Side-chain replacements in a nanobody against a nematode lipid-transfer protein

The target was non-specific lipid-transfer protein-like 1 from Caenorhabditis elegans.

Target sequence: MAFKSDVIFEEIKERIATDKEMVKKVGTSFRMTIAGADGKTKVWTIDAKSDTPYVGDDSSRPVEIEINIKDSDFIAIAAGKMKPDQAFMQGKMKLKGNIAKAMKLRTILDPKMLKAKL

Starting nanobody, numbered sequentially rather than by an antibody scheme: EVQLVESGGGLVQPGGSLRLSCAASGFEIELARMHWVRQAPGKGLEWIGRIEALGYINYAPSLKSLVTISRDNSKNTLYLQMNSLRAEDTATYYCVRQELRPDGGDEYHWGQGTTVTVSS

Backbone model:
């Protein structure tokens, strides 16, 4: 019922709020649509591009990159079991938008920062 | 420095054929796992297929009858042959190197892409 990824997005939210260097390195914006096991979805917006960085459920914000992925596959990335590139290559992650900007997911979903929250 | 340069895109009529090239430098293509992917305008990325270092090839099932991946190790070049092209094959095509690492932290390198337009 609950999404395991919620704890990871809350951690990303804290890091975007406190880590200016990460915000500069990312420099783009994402809409993350997470699919649960029961077919329900949850949408997160990650905005590291605007003057006021944001992570939350406000879908009215424009984004440059759209991602669709299952909750379990998202957790595998956060745990370091799978890279975002690998998830795309295996058909587990759909990626829409500029590819070079989308690769900033590697910075956001760094298992060294996120694995402990699992 | 690893570089991948795709070429061979352009305008082609429906039913036509086209061969794309990906010139690699900074590594030996023979030792790499290489992928082709594409992105149609306004759509998400679509995986086409890969060739393994040992030469085995896997394709997306929906594209298997339409494409052929090959390489010329002496020219360090990857190829994508496309046949019976349709308007829906209009896309930017990318070659991607996957550098396999023992720790599972593979590195991926993307080319800048070459654009194919299928239109009458």
């Amino acid at each position: 019922m609950a999404f395991k990824s919620d704890v990871i997005f809350e951690e990303i939210k804290e890091r975007i709020a406190t880590d200016k260097e990460m915000v500069k390195k990312v420099g783009t914006s994402f809409r993350m649509t997470i699919a649960g096991a029961d077919g329900k979805t949850k949408v997160w917006t990650i905005d590291a591009k605007s003057d006021t960085p944001y992570v939350g459920d406000d879908s009215s914000r424009p984004v440059e990159i759209e991602i669709n992925i299952k909750d379990s596959d998202f957790i595998a990335i956060a745990a370091g079991k799978m890279k975002p590139d690998q998830a795309f290559m295996q058909g587990k992650m759909k990626l829409k938008g500029n590819i070079a900007k989308a690769m900033k997911l590697r910075t956001i979903l760094d298992p060294k920062m996120l694995k402990a929250k699992l | 420095e690893v570089q991948l340069v795709e070429s061979g895109g352009g305008l082609v009529q429906p039913g036509g054929s086209l061969r794309l090239s990906c010139a690699a430098s900074g590594f030996e293509i023979e030792l790499a796992r290489m992928h082709w992917v594409r992105q149609a305008p306004g759509k998400g990325l679509e995986w086409i297929g890969r060739i393994e270092a040992l030469g085995y090839i896997n394709y997306a099932p929906s594209l298997k009858s339409l494409v052929t991946i090959s390489r010329d190790n002496s020219k360090n070049t990857l190829y994508l042959q496309m046949n019976s092209l349709r308007a829906e094959d209009t896309a930017t095509y990318y070659c991607v190197r996957q550098e396999l690492r023992p720790d599972g932290g593979d590195e991926y390198h993307w080319g800048q892409g070459t654009t194919v337009t299928v239109s009458s």

No binding was measured for this account; every structure and every effect is a prediction.

The first round tested Y108->R in the binder's CDR3 loop. Computationally, this variant bound far less favorably than the parent sequence. Y108 had rested against target D85 and Q86 and made a backbone hydrogen bond to target R106, whereas the arginine variant could not be placed reliably. Losing the aromatic ring and bringing a positive charge near R106 may both have contributed.

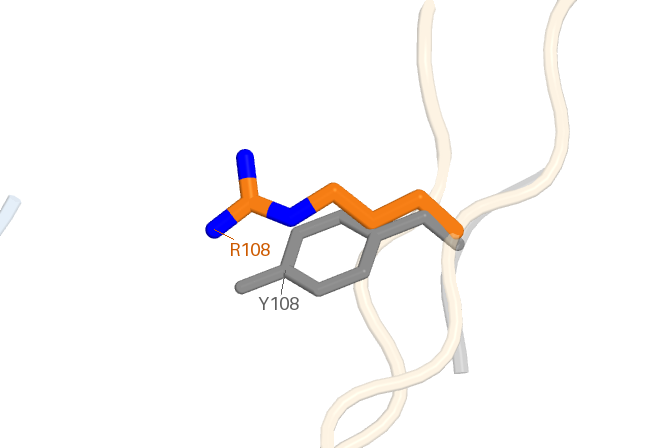
Y108->R, with no target residue near enough to draw; close-ups show the old side chain in gray, the new in orange and target residues in blue. Here and below, any dashes link polar atoms that lie close in one sampled model; the description keeps to bonds found in a majority of the models.

The effect of G105->P, in the second round, was to lower predicted affinity. The glycine backbone had formed a hydrogen bond with target K83, and with proline no dependable binding mode emerged. Proline restricts the backbone, which may have suited this version of the loop poorly.

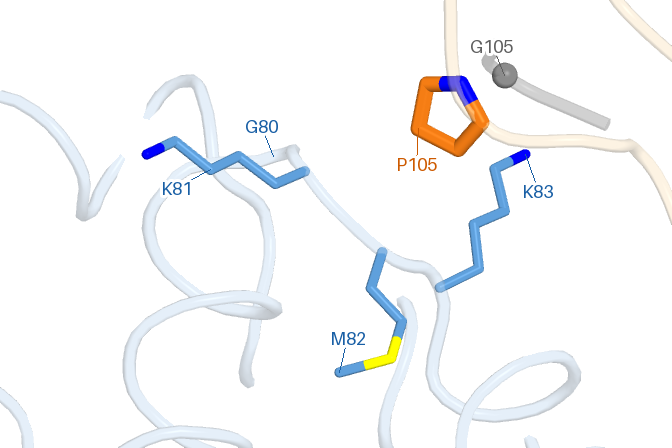
G105->P, with target G80, K81, M82 and K83.

Once V96->W and Y108->R were introduced together, the modelled interaction weakened greatly. Binder V96 had touched target M89, and Y108 had lain on target D85 and Q86, but the new contacts were uncertain. Since Y108->R had been very damaging alone, the round showed only that tryptophan did not rescue it.

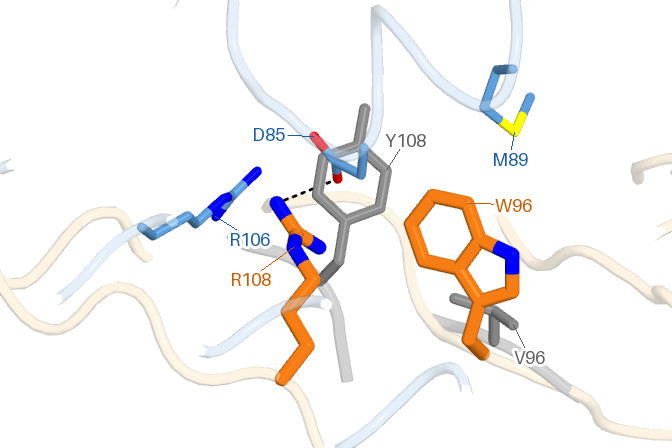
V96->W and Y108->R, with target D85, M89 and R106.

The model estimated that G105->Y diminished binding. The parent's backbone hydrogen bond to target K83 gave way to an ill-defined complex. Glycine can adopt backbone angles that are costly for other residues, and tyrosine may have removed a freedom the loop was using. The starting design remained the parent sequence.

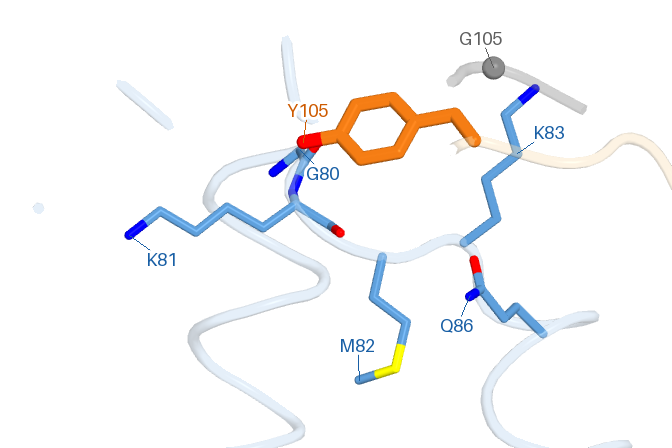
G105->Y, with target G80, K81, M82, K83 and Q86.

Following G104->E and G105->P together, the complex was predicted to be more stable, and this variant became the parent sequence. P105 leaned against target K83 in place of the glycine's hydrogen bond, while position 104 made no lasting target contact before or after. Elsewhere, binder V37 lost its contact with target F88, and binder G42 and L45 lost backbone hydrogen bonds to target K96 and L95, respectively.

These contacts did not explain the gain. Because the proline alone had been unfavorable, the comparison pointed to the glutamate, perhaps acting through loop shape or a longer-range attraction to target K83.

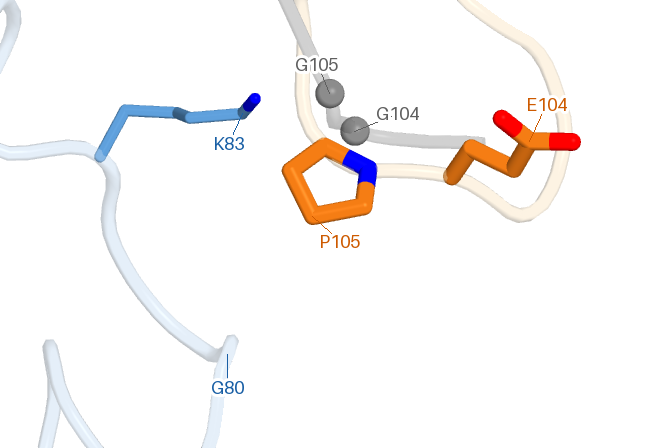
G104->E and G105->P, with target G80 and K83.

The sixth round made the reversal P105->G, which raised predicted affinity. Glycine only grazed target K83, where proline had packed against it, but binder D106 recovered its backbone hydrogen bond to that lysine. This may have outweighed the loss of a salt bridge from binder E107 to K83 and of contact between binder Y108 and target Q86. The new parent sequence differed from the start only by G104->E, a reminder that a successful pair can contain an unhelpful member.

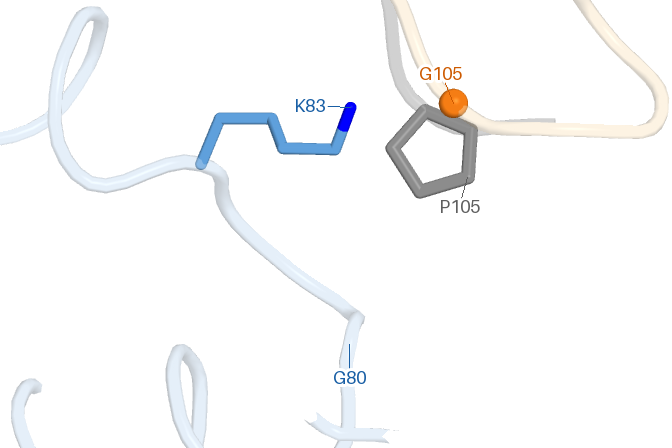
P105->G, with target G80 and K83.

In the calculations, the binder carrying P102->F and E107->T bound much less favorably than the parent sequence. Neither original residue had held a steady target contact in that parent, and the variant had no trustworthy placement, so contacts offered no explanation. The proline may have shaped the loop and the glutamate may have supplied useful charge, but their effects were not separated.

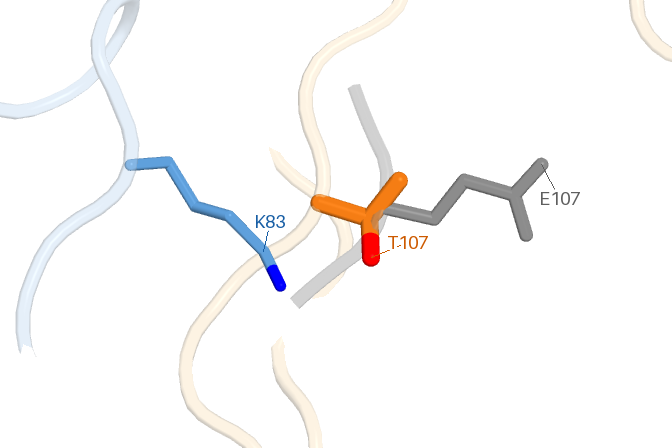
E107->T, with target K83.

The pair H35->V and Y108->N sharply lowered predicted affinity. H35, in CDR1, had touched target M89, and Y108 in this parent lay across target K83, D85 and M89. The variant's contacts could not be established. Exchanging both rings for smaller side chains plausibly left M89 poorly covered, although neither replacement could be blamed individually.

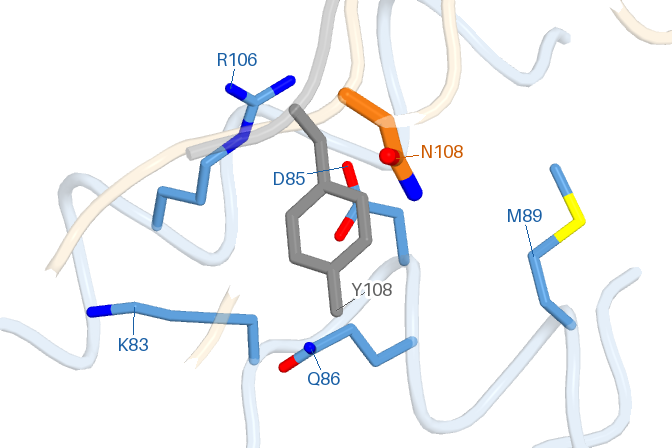
Y108->N, with target K83, D85, Q86, M89 and R106.

Once E104->K was introduced, the computed interaction became far weaker. E104 had only brushed target K83, yet the lysine variant found no convincing position on the target. Repulsion between the new positive charge and K83 was a reasonable inference, since charges can influence each other without close packing.

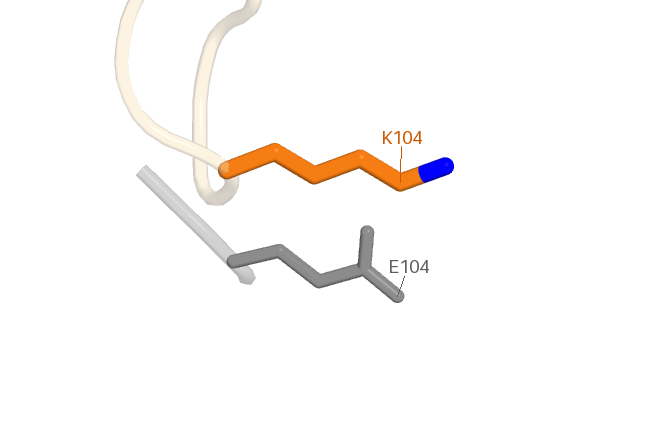
E104->K, with no target residue near enough to draw.

By the model's estimate, Y108->W reduced binding. Tyrosine had contacted target K83, D85 and M89, whereas tryptophan contacted D85, Q86 and M89. The larger ring preserved a defined complex, as arginine had not, suggesting that the site accepted aromatic side chains. Its lost contact with K83 may have accounted for the cost, and tyrosine was retained.

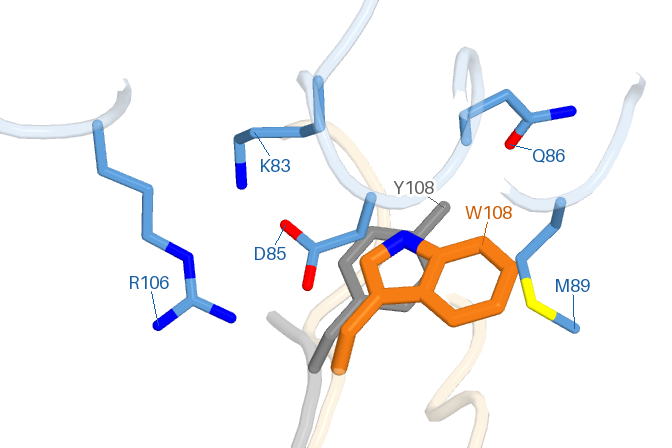
Y108->W, with target K83, D85, Q86, M89 and R106.

Following H35->Y, the modelled complex was far less stable. Histidine had sat against target M89, and the tyrosine variant yielded no reliable structure of the complex. Binder V37, W47 and V96 also gathered around that methionine, so there may have been too little room for a longer ring.

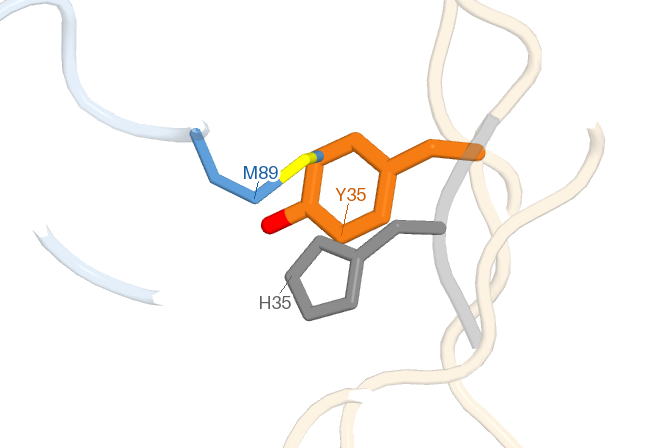
H35->Y, with target M89.

Computationally, the binder carrying V96->I bound more favorably than the parent sequence and took its place. Both side chains packed against target M89, although binder W110 no longer did so after the replacement. Isoleucine keeps the branched, nonpolar character of valine and adds a carbon, which probably filled the space beside the methionine more completely. The parent sequence now carried I96 and E104.

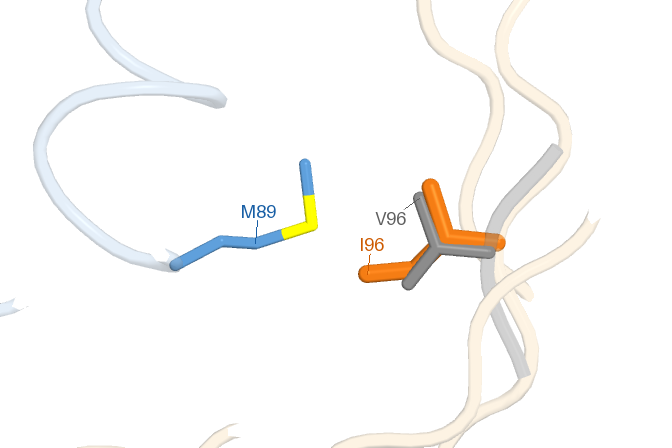
V96->I, with target M89.

The replacement D106->S left predicted affinity about unchanged and was not carried forward. Serine kept the hydrogen bond to target K83, consistent with a bond made by the backbone. Binder E104 gained its own backbone hydrogen bond to K83, while binder W110 lost contact with target M103. The negative charge at position 106 thus appeared dispensable.

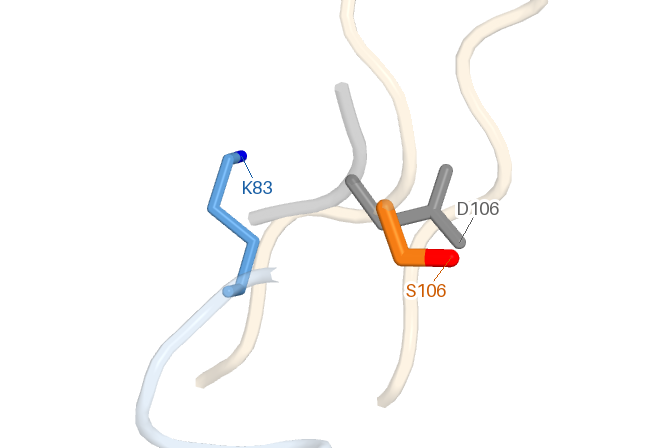
D106->S, with target K83.

When E104->R and D106->P were introduced together, the predicted interaction weakened severely. In the parent, E104 had lightly touched target K83 and the D106 backbone had bonded to it; the variant's arrangement was unresolved. Arginine may have been repelled, as proposed for lysine, and proline may have distorted the backbone, but their shares were unknown.

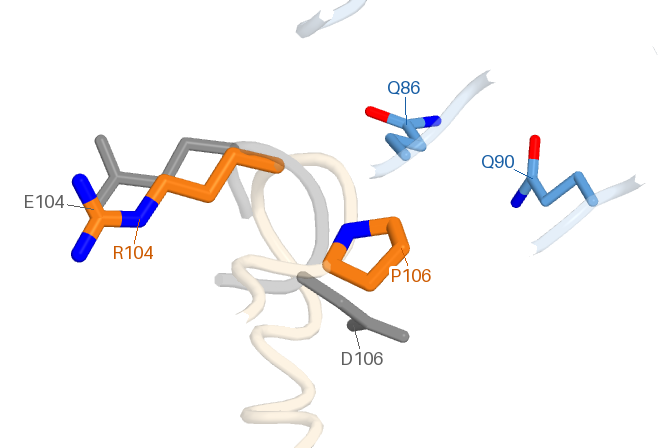
E104->R and D106->P, with target Q86 and Q90.

The model estimated that I96->R greatly diminished binding. Isoleucine had offered target M89 a nonpolar surface, and with arginine no credible complex was obtained. A long, charged side chain was probably hard to accommodate where the compact valine and isoleucine had fitted.

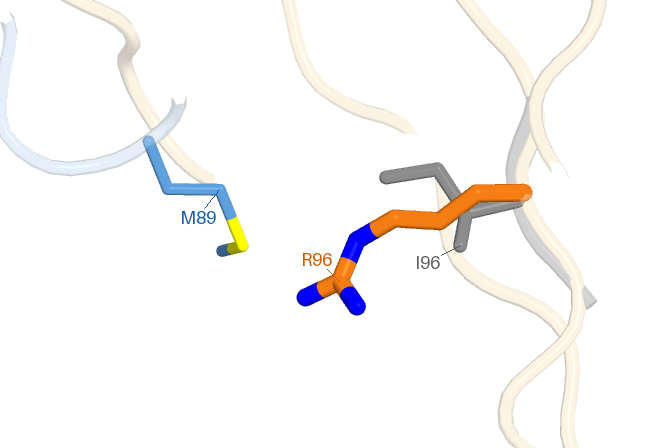
I96->R, with target M89.

After E104->Q and D106->W, the complex was computed to be much less stable. Both original residues had lain by target K83, and their replacements could not be located with confidence. The pair removed two negative charges and added a bulky ring to the loop. Serine had already shown that the charge at 106 could be spared alone, leaving bulk or the combined loss of charge among the possible causes.

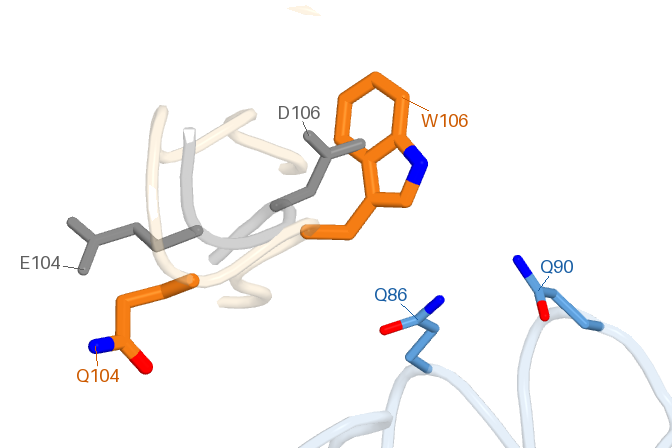
E104->Q and D106->W, with target Q86 and Q90.

In the calculations, the binder carrying E104->G bound comparably to the parent sequence, which was retained. The glancing contact of position 104 with target K83 disappeared, but binder E107 gained a salt bridge to K83 and binder W110 regained contact with target M89, perhaps in compensation. Glutamate had helped alongside V96 but was evidently not required alongside I96. The earlier result with lysine therefore seemed more likely to reflect the added positive charge than a lost contact.

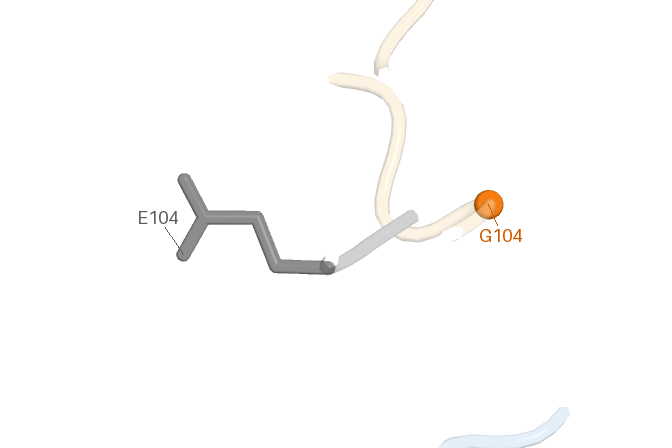
E104->G, with no target residue near enough to draw.

The combined effect of I96->V and E104->R was a large fall in predicted affinity. I96 had packed against target M89 and E104 had skimmed target K83, while the variant had no well-supported binding mode. Valine had supported a defined complex in earlier parents, so suspicion fell mainly on arginine, although this round did not separate the replacements.

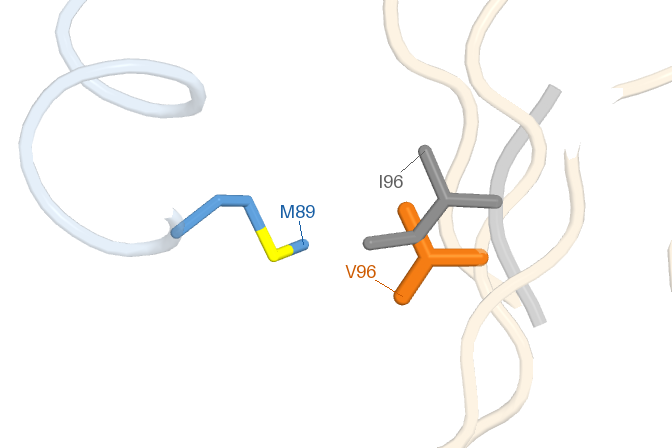
I96->V, with target M89.

The best design overall carried V96->I and G104->E. It was predicted to bind far better than the starting nanobody, with moderate confidence in the modelled interface.

Final sequence: EVQLVESGGGLVQPGGSLRLSCAASGFEIELARMHWVRQAPGKGLEWIGRIEALGYINYAPSLKSLVTISRDNSKNTLYLQMNSLRAEDTATYYCIRQELRPDEGDEYHWGQGTTVTVSS

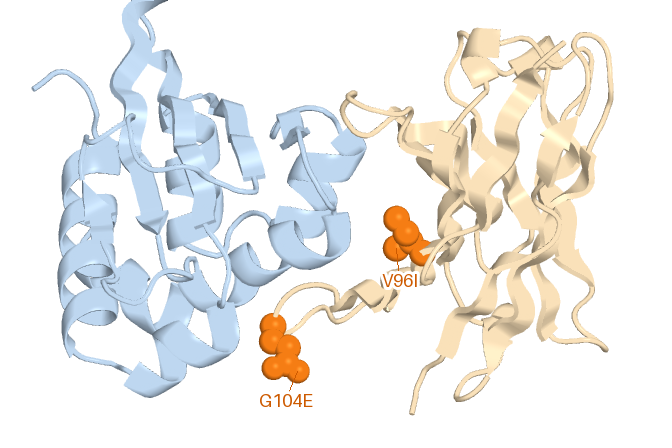
The whole final complex, with the target in pale blue, the binder in pale orange and side chains that differ from the start as orange spheres.

The predictions favored a binder that fitted closely around the helical target residue M89, using H35, V37, W47, I96 and Y108. Position 96 did best with a branched, nonpolar side chain, isoleucine ahead of valine. Position 35 preferred histidine to the larger tyrosine, and position 108 preferred tyrosine, whose ring also covered target K83, D85 and Q86. Further framework residues extended the interface: Q39 hydrogen-bonded to the backbone of target G97, L45 met target F88, Y94 met target I99, and W110 hydrogen-bonded to target D85 while resting on I99 and M103. These were never varied, so their best side chains remained unknown.

Beside target K83, the predictions favored a loop with glutamate or glycine at 104, glycine at 105, and aspartate or serine at 106 presenting its backbone for a hydrogen bond. They argued against larger rings at 35 and 108 and against proline or tyrosine at 105. Proline or tryptophan at 106, and replacements of P102 and E107, fared poorly but were tested only in pairs. The most consistent feature to avoid was added positive charge, since every variant with lysine or arginine at 96, 104 or 108 was predicted to bind far more weakly.